Shaping an antibody against an anti-sigma factor antagonist

An arginine projects from a helix in the middle of this site, with a second arginine beside it and a patch of leucine and phenylalanine close by. The target is an anti-sigma factor antagonist from Syntrophales, and the binder is an antibody Fv. All structures and binding outcomes here are computed, not measured.

Target sequence: MKVWSKRQKDIVILAVQGRLDAATSPFFEEQVLPMIAAGDKNFLLDLANLDYISSAALRRLLFFAKQAEDRGGRVALLSVQSPILEILDMAGFTQLFAIFTDQEEAIRSF

Starting antibody: VH: EVKLVESEGGLVQPGSSMKFSCTASGFNLKYYFMAWVRQVPGKGLEWVANILLNSGLTDYLDSLKSRFIISRDNAKNILYLQMSSLKSEDTATYYCARIGPFGEMDYWGQGTTLTVSS VL: DIVMTQSQKFMSTSVGDRVSVTCKASQNVYLELAWYQQKPGQSPKALIYSVSSRESGVPDRFTGSGSGTDFTLTINNVQSEDLAYFCQQYSDNQATFGGGTKLEIK

A model of the two together, with the target as the first chain:
């Protein structure tokens, strides 16, 4: 699993490649926790290259989103592949997360 | 402040159905995965079912999958357990529990007792 | 299913002792390991999450350790109200518990 980041004003754009599960979530959080500690609160997760997400990773994503909301920010999702989007919908995540297919539109929504 | 309260238990005959509710207060249910766990008197804890943020993704102890249905009403902040075709081995105290980020059950109800006896 | 095994169902001890309750998972559970205490007539209480992190209000006489498949809850200064301890994992789609370890306090 790979994660890289870039910034556009007060939004951190995180691109995730590969799998998110109980084995890989700690690595994702190692990248993200310092950003939260530094005051970042607006995150756009680019999931275009996410191939798999487990129940454990869904719990961790939910907690991450709550941490952002507690600071007055939020987490939005970008370019979710159809199999992953179906899992998110069945899990009830499409009701909590704004999900976009266009990065410029997503950035304007913050 | 975080509180989970199960509905009243009861004594039922084998083959009966029963539905427990669990009312949550002090937090929004829609942000948490939830579980039911049961305990036969004098025995250990047995996970019954869990549910993600809506009723679309659920999982069950294999032996219960055909008879038990977990569901939730996020607008009312209530978790449910529908139990059908009850057997004497379903006699237990049933707990609802909130699931945290690492899968820990950080808050538990006080429990509600189901007795299945002829 | 991931099977959680607590090989010692009963442990004899005395107030003030140090005891170690062990838990073995049938496969790697990563950080998704928790410990619970249950006193007579009460619902379970979460003690430890993420292998070694104490829940709020839990005294430091409770220490969690281990990794992979092998985990330990260490209880220092055992008290007369200590009773039963359960491990639990939720690294996959099902949450499963160990069978429990009951302290018999003399």
């Amino acid at each position: 699993m790979k994660v890289w980041s870039k910034r556009q004003k007060d939004i951190v754009i995180l691109a995730v490649q590969g799998r998110l599960d109980a084995a890989t979530s700690p690595f994702f959080e190692e990248q993200v926790l310092p950003m939260i500690a530094a005051g970042d609160k607006n995150f756009l997760l680019d999931l275009a290259n996410l191939d798999y997400i487990s129940s454990a990773a869904l719990r961790r994503l939910l907690f991450f989103a709550k941490q952002a909301e507690d600071r007055g920010g939020r987490v939005a999702l970008l370019s979710v592949q159809s199999p992953i989007l179906e899992i998110l919908d069945m899990a009830g995540f499409t009701q909590l997360f704004a999900i976009f297919t266009d990065q410029e539109e997503a950035i304007r929504s913050f | 402040e975080v509180k989970l309260v199960e509905s009243e238990g009861g004594l039922v005959q084998p083959g009966s159905s029963m539905k427990f509710s669990c009312t949550a207060s002090g937090f929004n249910l829609k942000y948490y995965f939830m579980a039911w766990v049961r305990q036969v008197p004098g025995k250990g804890l047995e996970w019954v079912a869990n549910i993600l943020l809506n009723s679309g993704l659920t999982d069950y102890l294999d032996s219960l999958k055909s008879r038990f249905i977990i569901s939730r009403d996020n607008a009312k902040n209530i978790l449910y357990l529908q139990m059908s075709s009850l057997k004497s081995e379903d006699t237990a105290t049933y707990y609802c529990a909130r699931i945290g980020p690492f899968g820990e059950m950080d808050y538990w109800g006080q429990g509600t007792t189901l007795t299945v006896s002829s | 299913d991931i099977v959680m095994t607590q090989s010692q169902k009963f442990m004899s001890t005395s107030v003030g002792d140090r005891v170690s309750v062990t838990c073995k998972a049938s496969q790697n559970v990563y950080l998704e390991l928790a410990w619970y205490q249950q006193k007579p007539g009460q619902s379970p209480k979460a003690l430890i999450y993420s292998v070694s992190s104490r829940e709020s209000g839990v005294p430091d006489r409770f220490t969690g350790s281990g990794s992979g498949t092998d985990f330990t809850l260490t209880i220092n200064n055992v008290q007369s109200e200590d009773l039963a301890y359960f491990c639990q994992q939720y690294s996959d789609n099902q949450a499963t518990f160990g069978g429990g370890t009951k302290l018999e306090i003399k």

Numbering is sequential along each chain. At the start, light-chain Glu32 forms salt bridges with the target's arginines, Arg59 and Arg60. Heavy-chain Phe33 and Leu53 rest against target Leu62 and Phe93, and heavy-chain Tyr31 touches target Leu96. Each step edits the incumbent, the best design so far, and is judged against it.

Q: How is the thermodynamic favourability of binding affected by heavy-chain Phe33Tyr + Asn54Lys + Phe102Tyr?

A: It is predicted to go down. Tyr102 gains a hydrogen bond to target Glu29, but Tyr33 loses target Leu58 and Lys54 only grazes target Gly92. Backbone hydrogen bonds to target Met90, Ala91 and Arg59 also disappear. The added hydroxyl at position 33 may suit its greasy surroundings poorly.

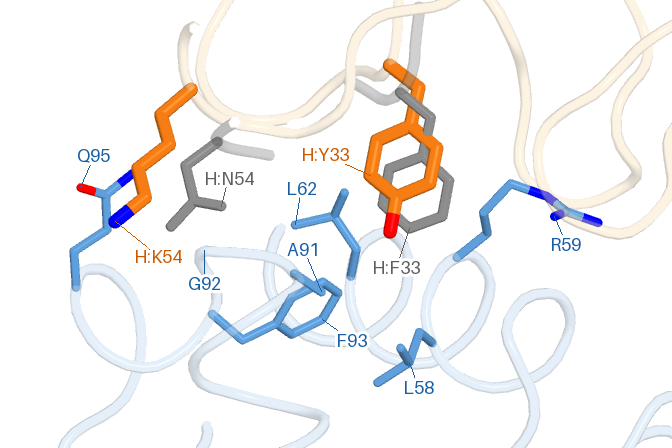
Heavy-chain Phe33Tyr + Asn54Lys near target Leu58, Gly92 and Phe93, with old side chains gray, new ones orange and target residues blue. Here and below, any dashes link polar atoms that lie close in one sampled model; the text counts only contacts that most of the models share.

Q: Briefly: heavy-chain Leu53Phe + Phe102Ile and binding?

A: They impair it greatly in the prediction. Phe53 loses leucine's packing on target Leu62 and Leu96 and its backbone hydrogen bond with target Ala91. Ile102 gives up packing on target Arg60 for a backbone bond to Arg59. Heavy-chain Phe33 also leaves target Phe93, suggesting that the new ring displaces its neighbours.

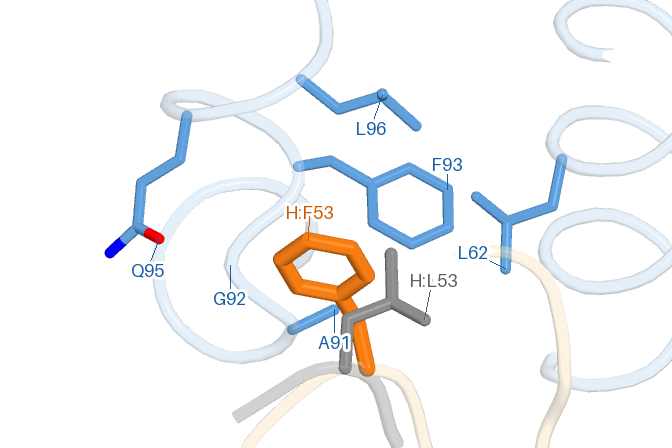
Heavy-chain Leu53Phe with target Leu62, Ala91, Phe93 and Leu96.

Q: After heavy-chain Phe33Leu + Pro101Arg and light-chain Tyr30Asp, does binding go down?

A: Yes, predicted binding goes down. Arg101 forms a salt bridge with target Glu29, but the smaller Leu33 loses target Leu58, Leu62 and Phe93, and Asp30 lets go of target Ala22 and Ala23. The new charge pair apparently cannot repay the lost packing.

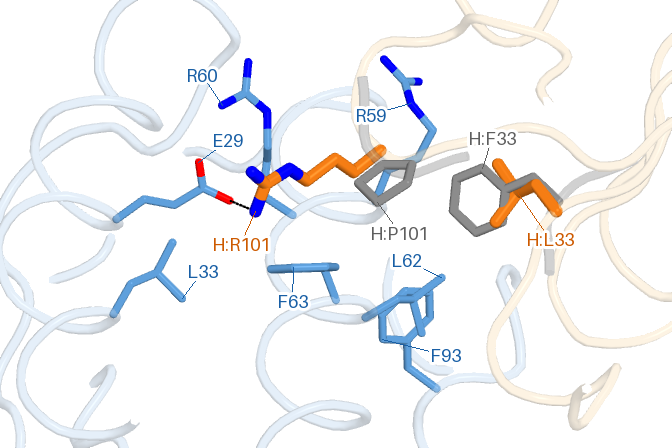
Heavy-chain Pro101Arg + Phe33Leu with target Glu29, Arg59, Leu62 and Phe93.

Q: What is the effect of heavy-chain Phe33Lys + Asn54Thr and light-chain Tyr30Phe on binding?

A: Strongly negative, as modelled. No reliable pose emerges, so the new contacts are unknown. A lysine between hydrophobic residues and the positive target Arg59 is a plausible cause, but is not tested alone.

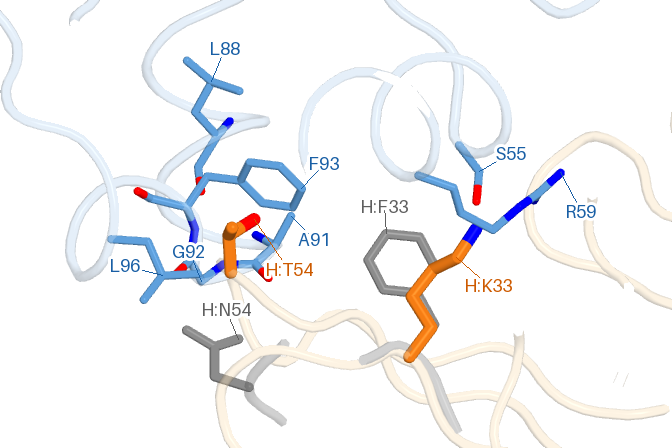
Heavy-chain Phe33Lys + Asn54Thr laid onto the earlier design's pose, near target Arg59, Gly92 and Phe93.

Q: Do heavy-chain Phe102Tyr and light-chain Tyr90Gly + Asn93Asp render the binder less effective?

A: No, it is predicted to be more effective, and all three edits enter the incumbent. Tyr102 keeps packing on target Arg60 while its hydroxyl reaches Glu29. Asp93 turns a glancing touch on target Ser55 into a hydrogen bond. Gly90 sheds the ring but keeps its backbone bond to target Arg59, which heavy-chain Gly100 now also bonds, perhaps because the arginine has more room. The credit is shared.

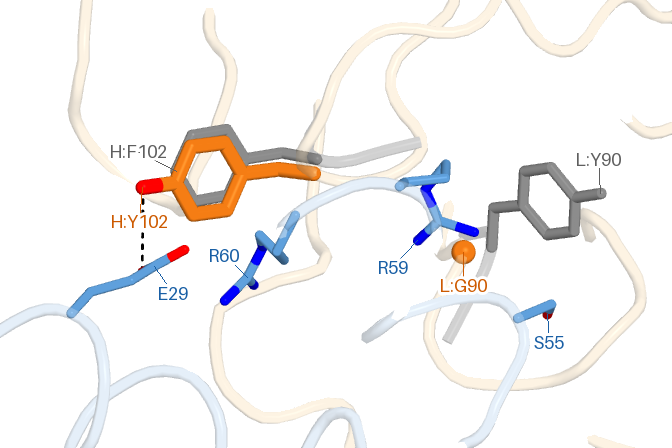
Heavy-chain Phe102Tyr and light-chain Tyr90Gly with target Glu29, Arg59 and Arg60.

Q: What do heavy-chain Leu52Ala and light-chain Glu32Tyr do to the favourability of binding?

A: The computed favourability is about the same, so the incumbent stays. Ala52 still touches target Ala91. Tyr32 trades the salt bridges for packing on target Ala22 and Ala56. Heavy-chain backbone bonds to the arginines are lost, while heavy-chain Pro101 and Tyr102 make new contacts with target Arg60, which may compensate.

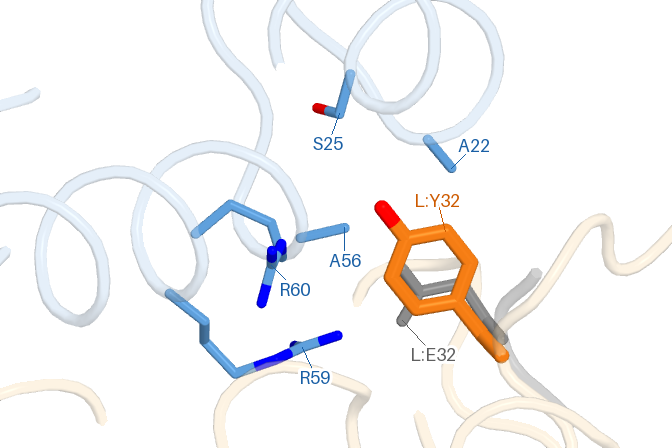
Light-chain Glu32Tyr with target Ala22, Ala56, Arg59 and Arg60.

Q: In brief, what about heavy-chain Tyr31His + Leu53Phe + Gly100Pro?

A: They severely impair predicted binding, leaving no dependable pose to interpret. Phe53 may again crowd its site, and proline restricts a backbone that had been bonding to target Arg59.

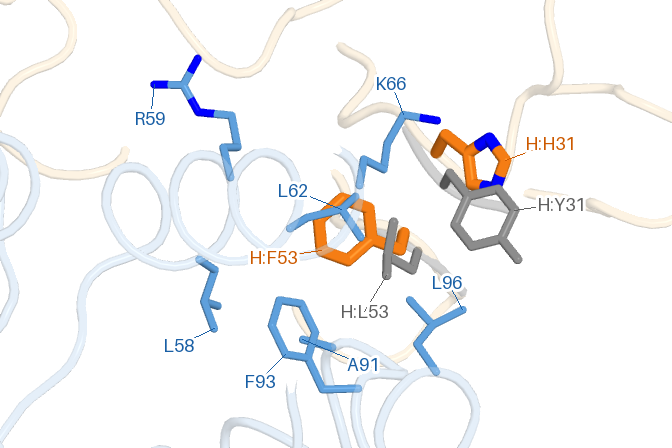
Heavy-chain Leu53Phe + Tyr31His with target Leu62, Phe93 and Leu96.

Q: Does binding fall after heavy-chain Gly103Met and light-chain Leu31Phe?

A: Yes, it is expected to fall. Phe31 touches target Pro26 just as leucine did. Met103 packs on target Arg59, which glycine only brushed, but that arginine loses its backbone bonds from heavy-chain Gly100 and light-chain Gly90. Added bulk may disturb its seat.

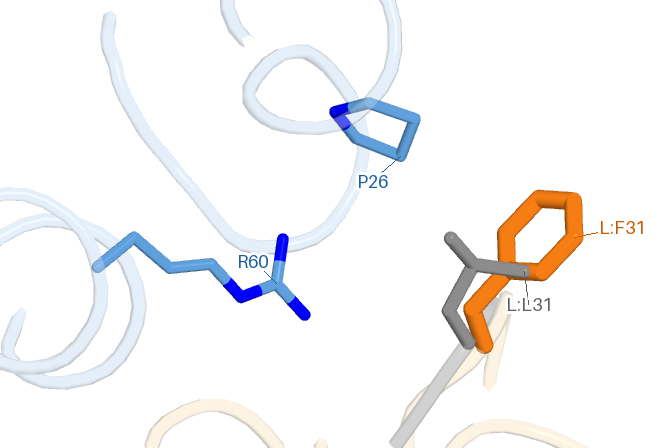
Light-chain Leu31Phe with target Pro26 and Arg60.

Q: In a word or two, what is the effect of heavy-chain Tyr31Pro + Leu53Phe and light-chain Ser91Arg?

A: Very negative, by prediction. Pro31 loses target Leu96, and Arg91 merely skims target Ala22 and Ala56. Phe53 reaches the hydrophobic patch this time, yet again lacks the backbone bond with target Ala91, and heavy-chain Phe33 and Asn54 lose target Phe93 and Gly92 respectively.

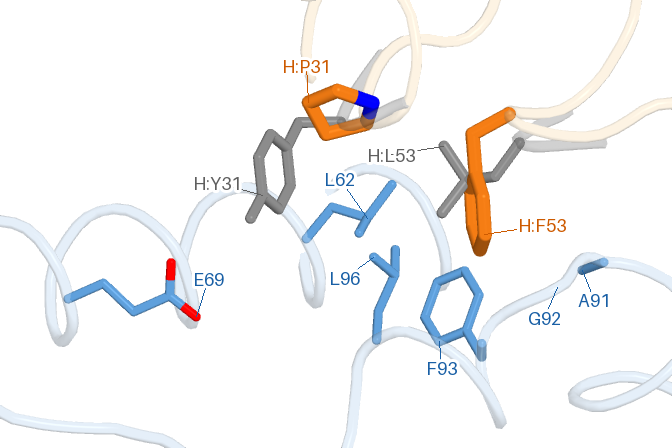
Heavy-chain Leu53Phe + Tyr31Pro with target Leu62, Ala91, Phe93 and Leu96.

Q: Is the binder less effective with heavy-chain Tyr32Pro and light-chain Glu32Asn + Asp92Leu?

A: Yes, far less in the model, which finds no trustworthy pose. Asn32 removes the charge facing the target's arginines, but Glu32Tyr did that without an overall penalty. Proline might distort the loop beside heavy-chain Phe33; the cause remains open.

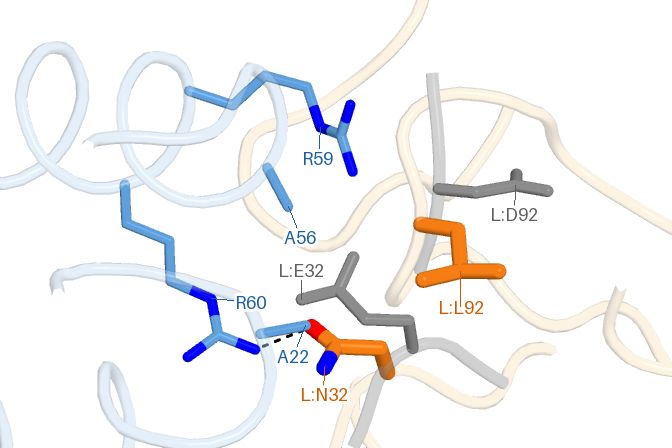
Light-chain Glu32Asn + Asp92Leu with target Ala22, Arg59 and Arg60.

Q: How does the favourability of binding respond to heavy-chain Tyr31Phe + Leu53Trp + Gly100Val?

A: It is predicted to drop sharply. Phe31 moves from target Leu96 to Leu62, Lys66 and Glu69, and Val100 keeps the backbone bond to target Arg59. Trp53 repeats phenylalanine's pattern: its bond with target Ala91 goes, as does heavy-chain Phe33's packing on target Phe93. Rings seem too bulky at position 53.

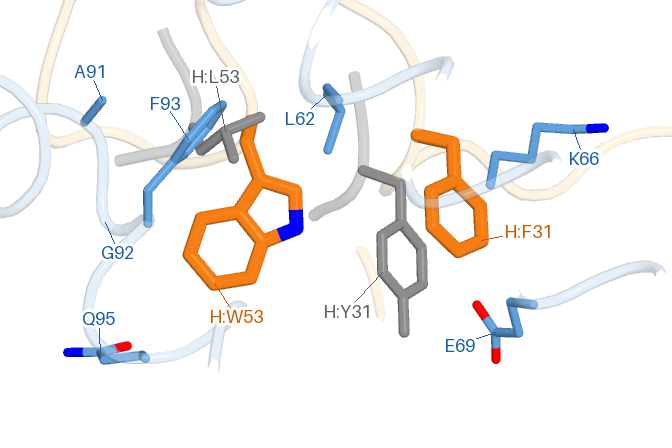
Heavy-chain Leu53Trp + Tyr31Phe with target Leu62, Lys66, Ala91 and Phe93.

Q: Briefly: heavy-chain Pro101Tyr and light-chain Leu31Trp?

A: Little effect on predicted binding, and neither is kept. Tyr101 extends proline's packing from target Phe63 to Leu62 and Lys66, while Trp31 stays on target Pro26. Lost hydrogen bonds, from heavy-chain Gly100 to target Arg59 and heavy-chain Tyr102 to target Glu29, may offset the gain.

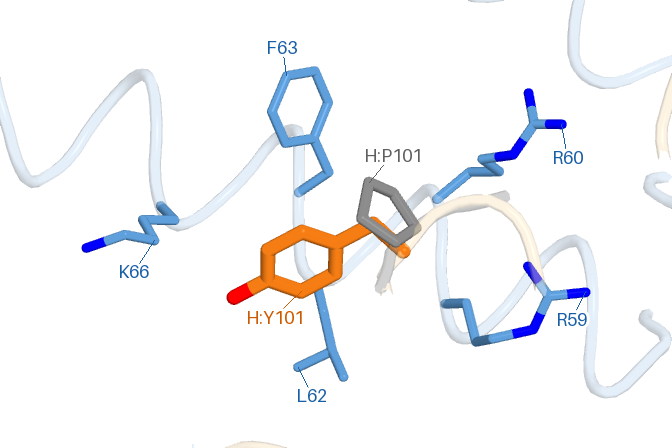
Heavy-chain Pro101Tyr with target Leu62, Phe63 and Lys66.

Q: With heavy-chain Lys30Arg + Tyr102Leu and light-chain Ser91Thr, does binding decline?

A: Yes, modelled binding declines. Thr91 settles on target Ala22, but Arg30 loses lysine's faint touch on target Leu96. Leu102 still packs on target Arg60 but has no hydroxyl for Glu29, and the loop loses backbone bonds to the arginines. An aromatic ring at 102 may help position this loop.

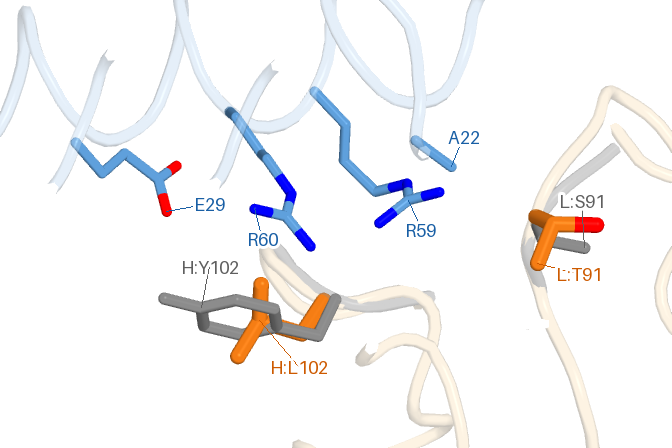
Heavy-chain Tyr102Leu and light-chain Ser91Thr with target Ala22, Glu29 and Arg60.

Q: What is the predicted effect of heavy-chain Gly56Val + Leu57Met?

A: Neutral, so the incumbent stands. Val56 adds packing on target Met90. Met57 keeps leucine's packing on target Met90 and Ala91 but loses the backbone bond with Met90, while heavy-chain Asn54 gains a bond to that residue's backbone. It looks like an even trade.

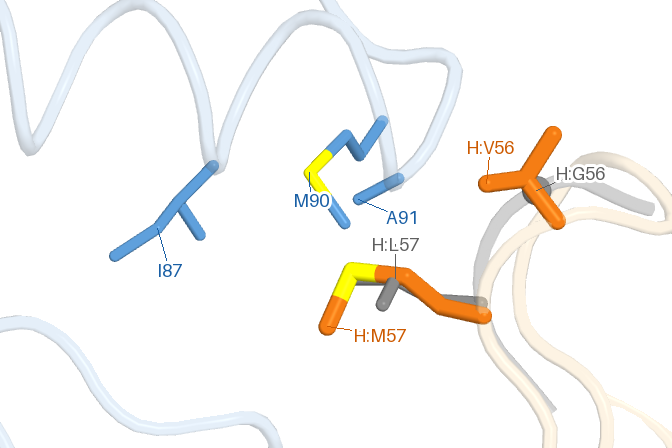
Heavy-chain Leu57Met + Gly56Val with target Met90 and Ala91.

Q: Do heavy-chain Tyr102Glu and light-chain Gly90Asp make the binder less effective?

A: Yes, much less, according to the prediction. Glu102 forms a salt bridge with target Arg60, and Asp90 with target Arg59, but tyrosine's packing and its bond to target Glu29 vanish, along with backbone bonds to the arginines. Burying acids costs hydration, and Glu102 may also repel Glu29.

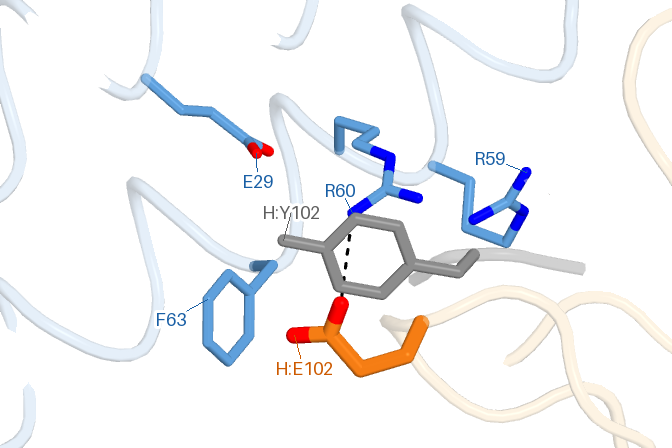
Heavy-chain Tyr102Glu with target Glu29, Arg59 and Arg60.

Q: How is the favourability of binding affected by heavy-chain Tyr31Trp + Leu52Ala?

A: It is predicted to go up, and both edits join the incumbent. Where tyrosine packed on target Leu96, Trp31 also spans target Leu62, Ala65, Lys66 and Glu69. Ala52 keeps target Ala91. Heavy-chain Leu53 loses target Leu96, and heavy-chain Pro101 its bond to target Arg59. The broad indole lying along the helix is the likelier source of the gain, though it is not tested alone.

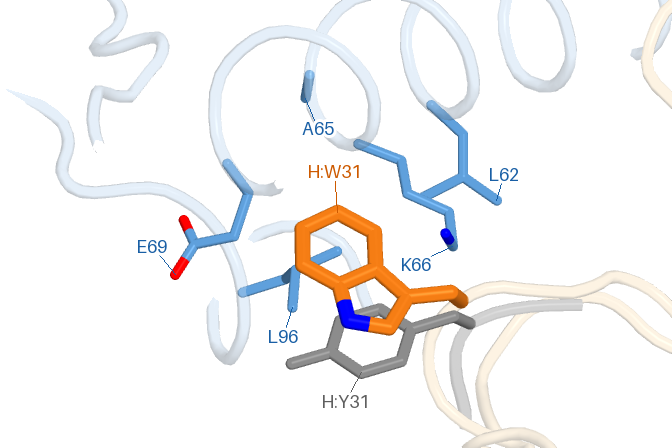
Heavy-chain Tyr31Trp with target Leu62, Ala65, Lys66, Glu69 and Leu96.

This incumbent is the best design overall, with a confidently modelled interface and far better predicted binding than the start. It carries heavy-chain Tyr31Trp + Leu52Ala + Phe102Tyr and light-chain Tyr90Gly + Asn93Asp.

Final antibody: VH: EVKLVESEGGLVQPGSSMKFSCTASGFNLKWYFMAWVRQVPGKGLEWVANIALNSGLTDYLDSLKSRFIISRDNAKNILYLQMSSLKSEDTATYYCARIGPYGEMDYWGQGTTLTVSS VL: DIVMTQSQKFMSTSVGDRVSVTCKASQNVYLELAWYQQKPGQSPKALIYSVSSRESGVPDRFTGSGSGTDFTLTINNVQSEDLAYFCQQGSDDQATFGGGTKLEIK

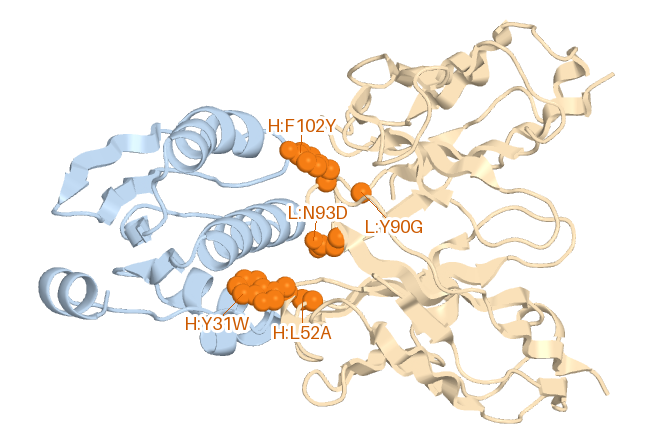
The final complex, with the target pale blue, the binder pale orange and side chains that differ from the start as orange spheres.

What does this target want? On its hydrophobic patch around Leu62, Phe93 and Leu96, the predictions favor heavy-chain tryptophan at 31, phenylalanine at 33 and leucine at 53, whose backbone bonds with target Ala91. Alanine suffices at heavy-chain 52. Around target Arg59 and Arg60, they favor backbone hydrogen bonds, tyrosine packing from heavy-chain 102, and glycines at heavy-chain 100 and 103 and light-chain 90. Light-chain Glu32 supplies salt bridges, though these appear replaceable.

The predictions argue against rings at heavy-chain 53, against replacing heavy-chain Phe33, and against trading packing and backbone bonds for extra salt bridges. Because every step combines edits, these preferences for single positions remain inferences.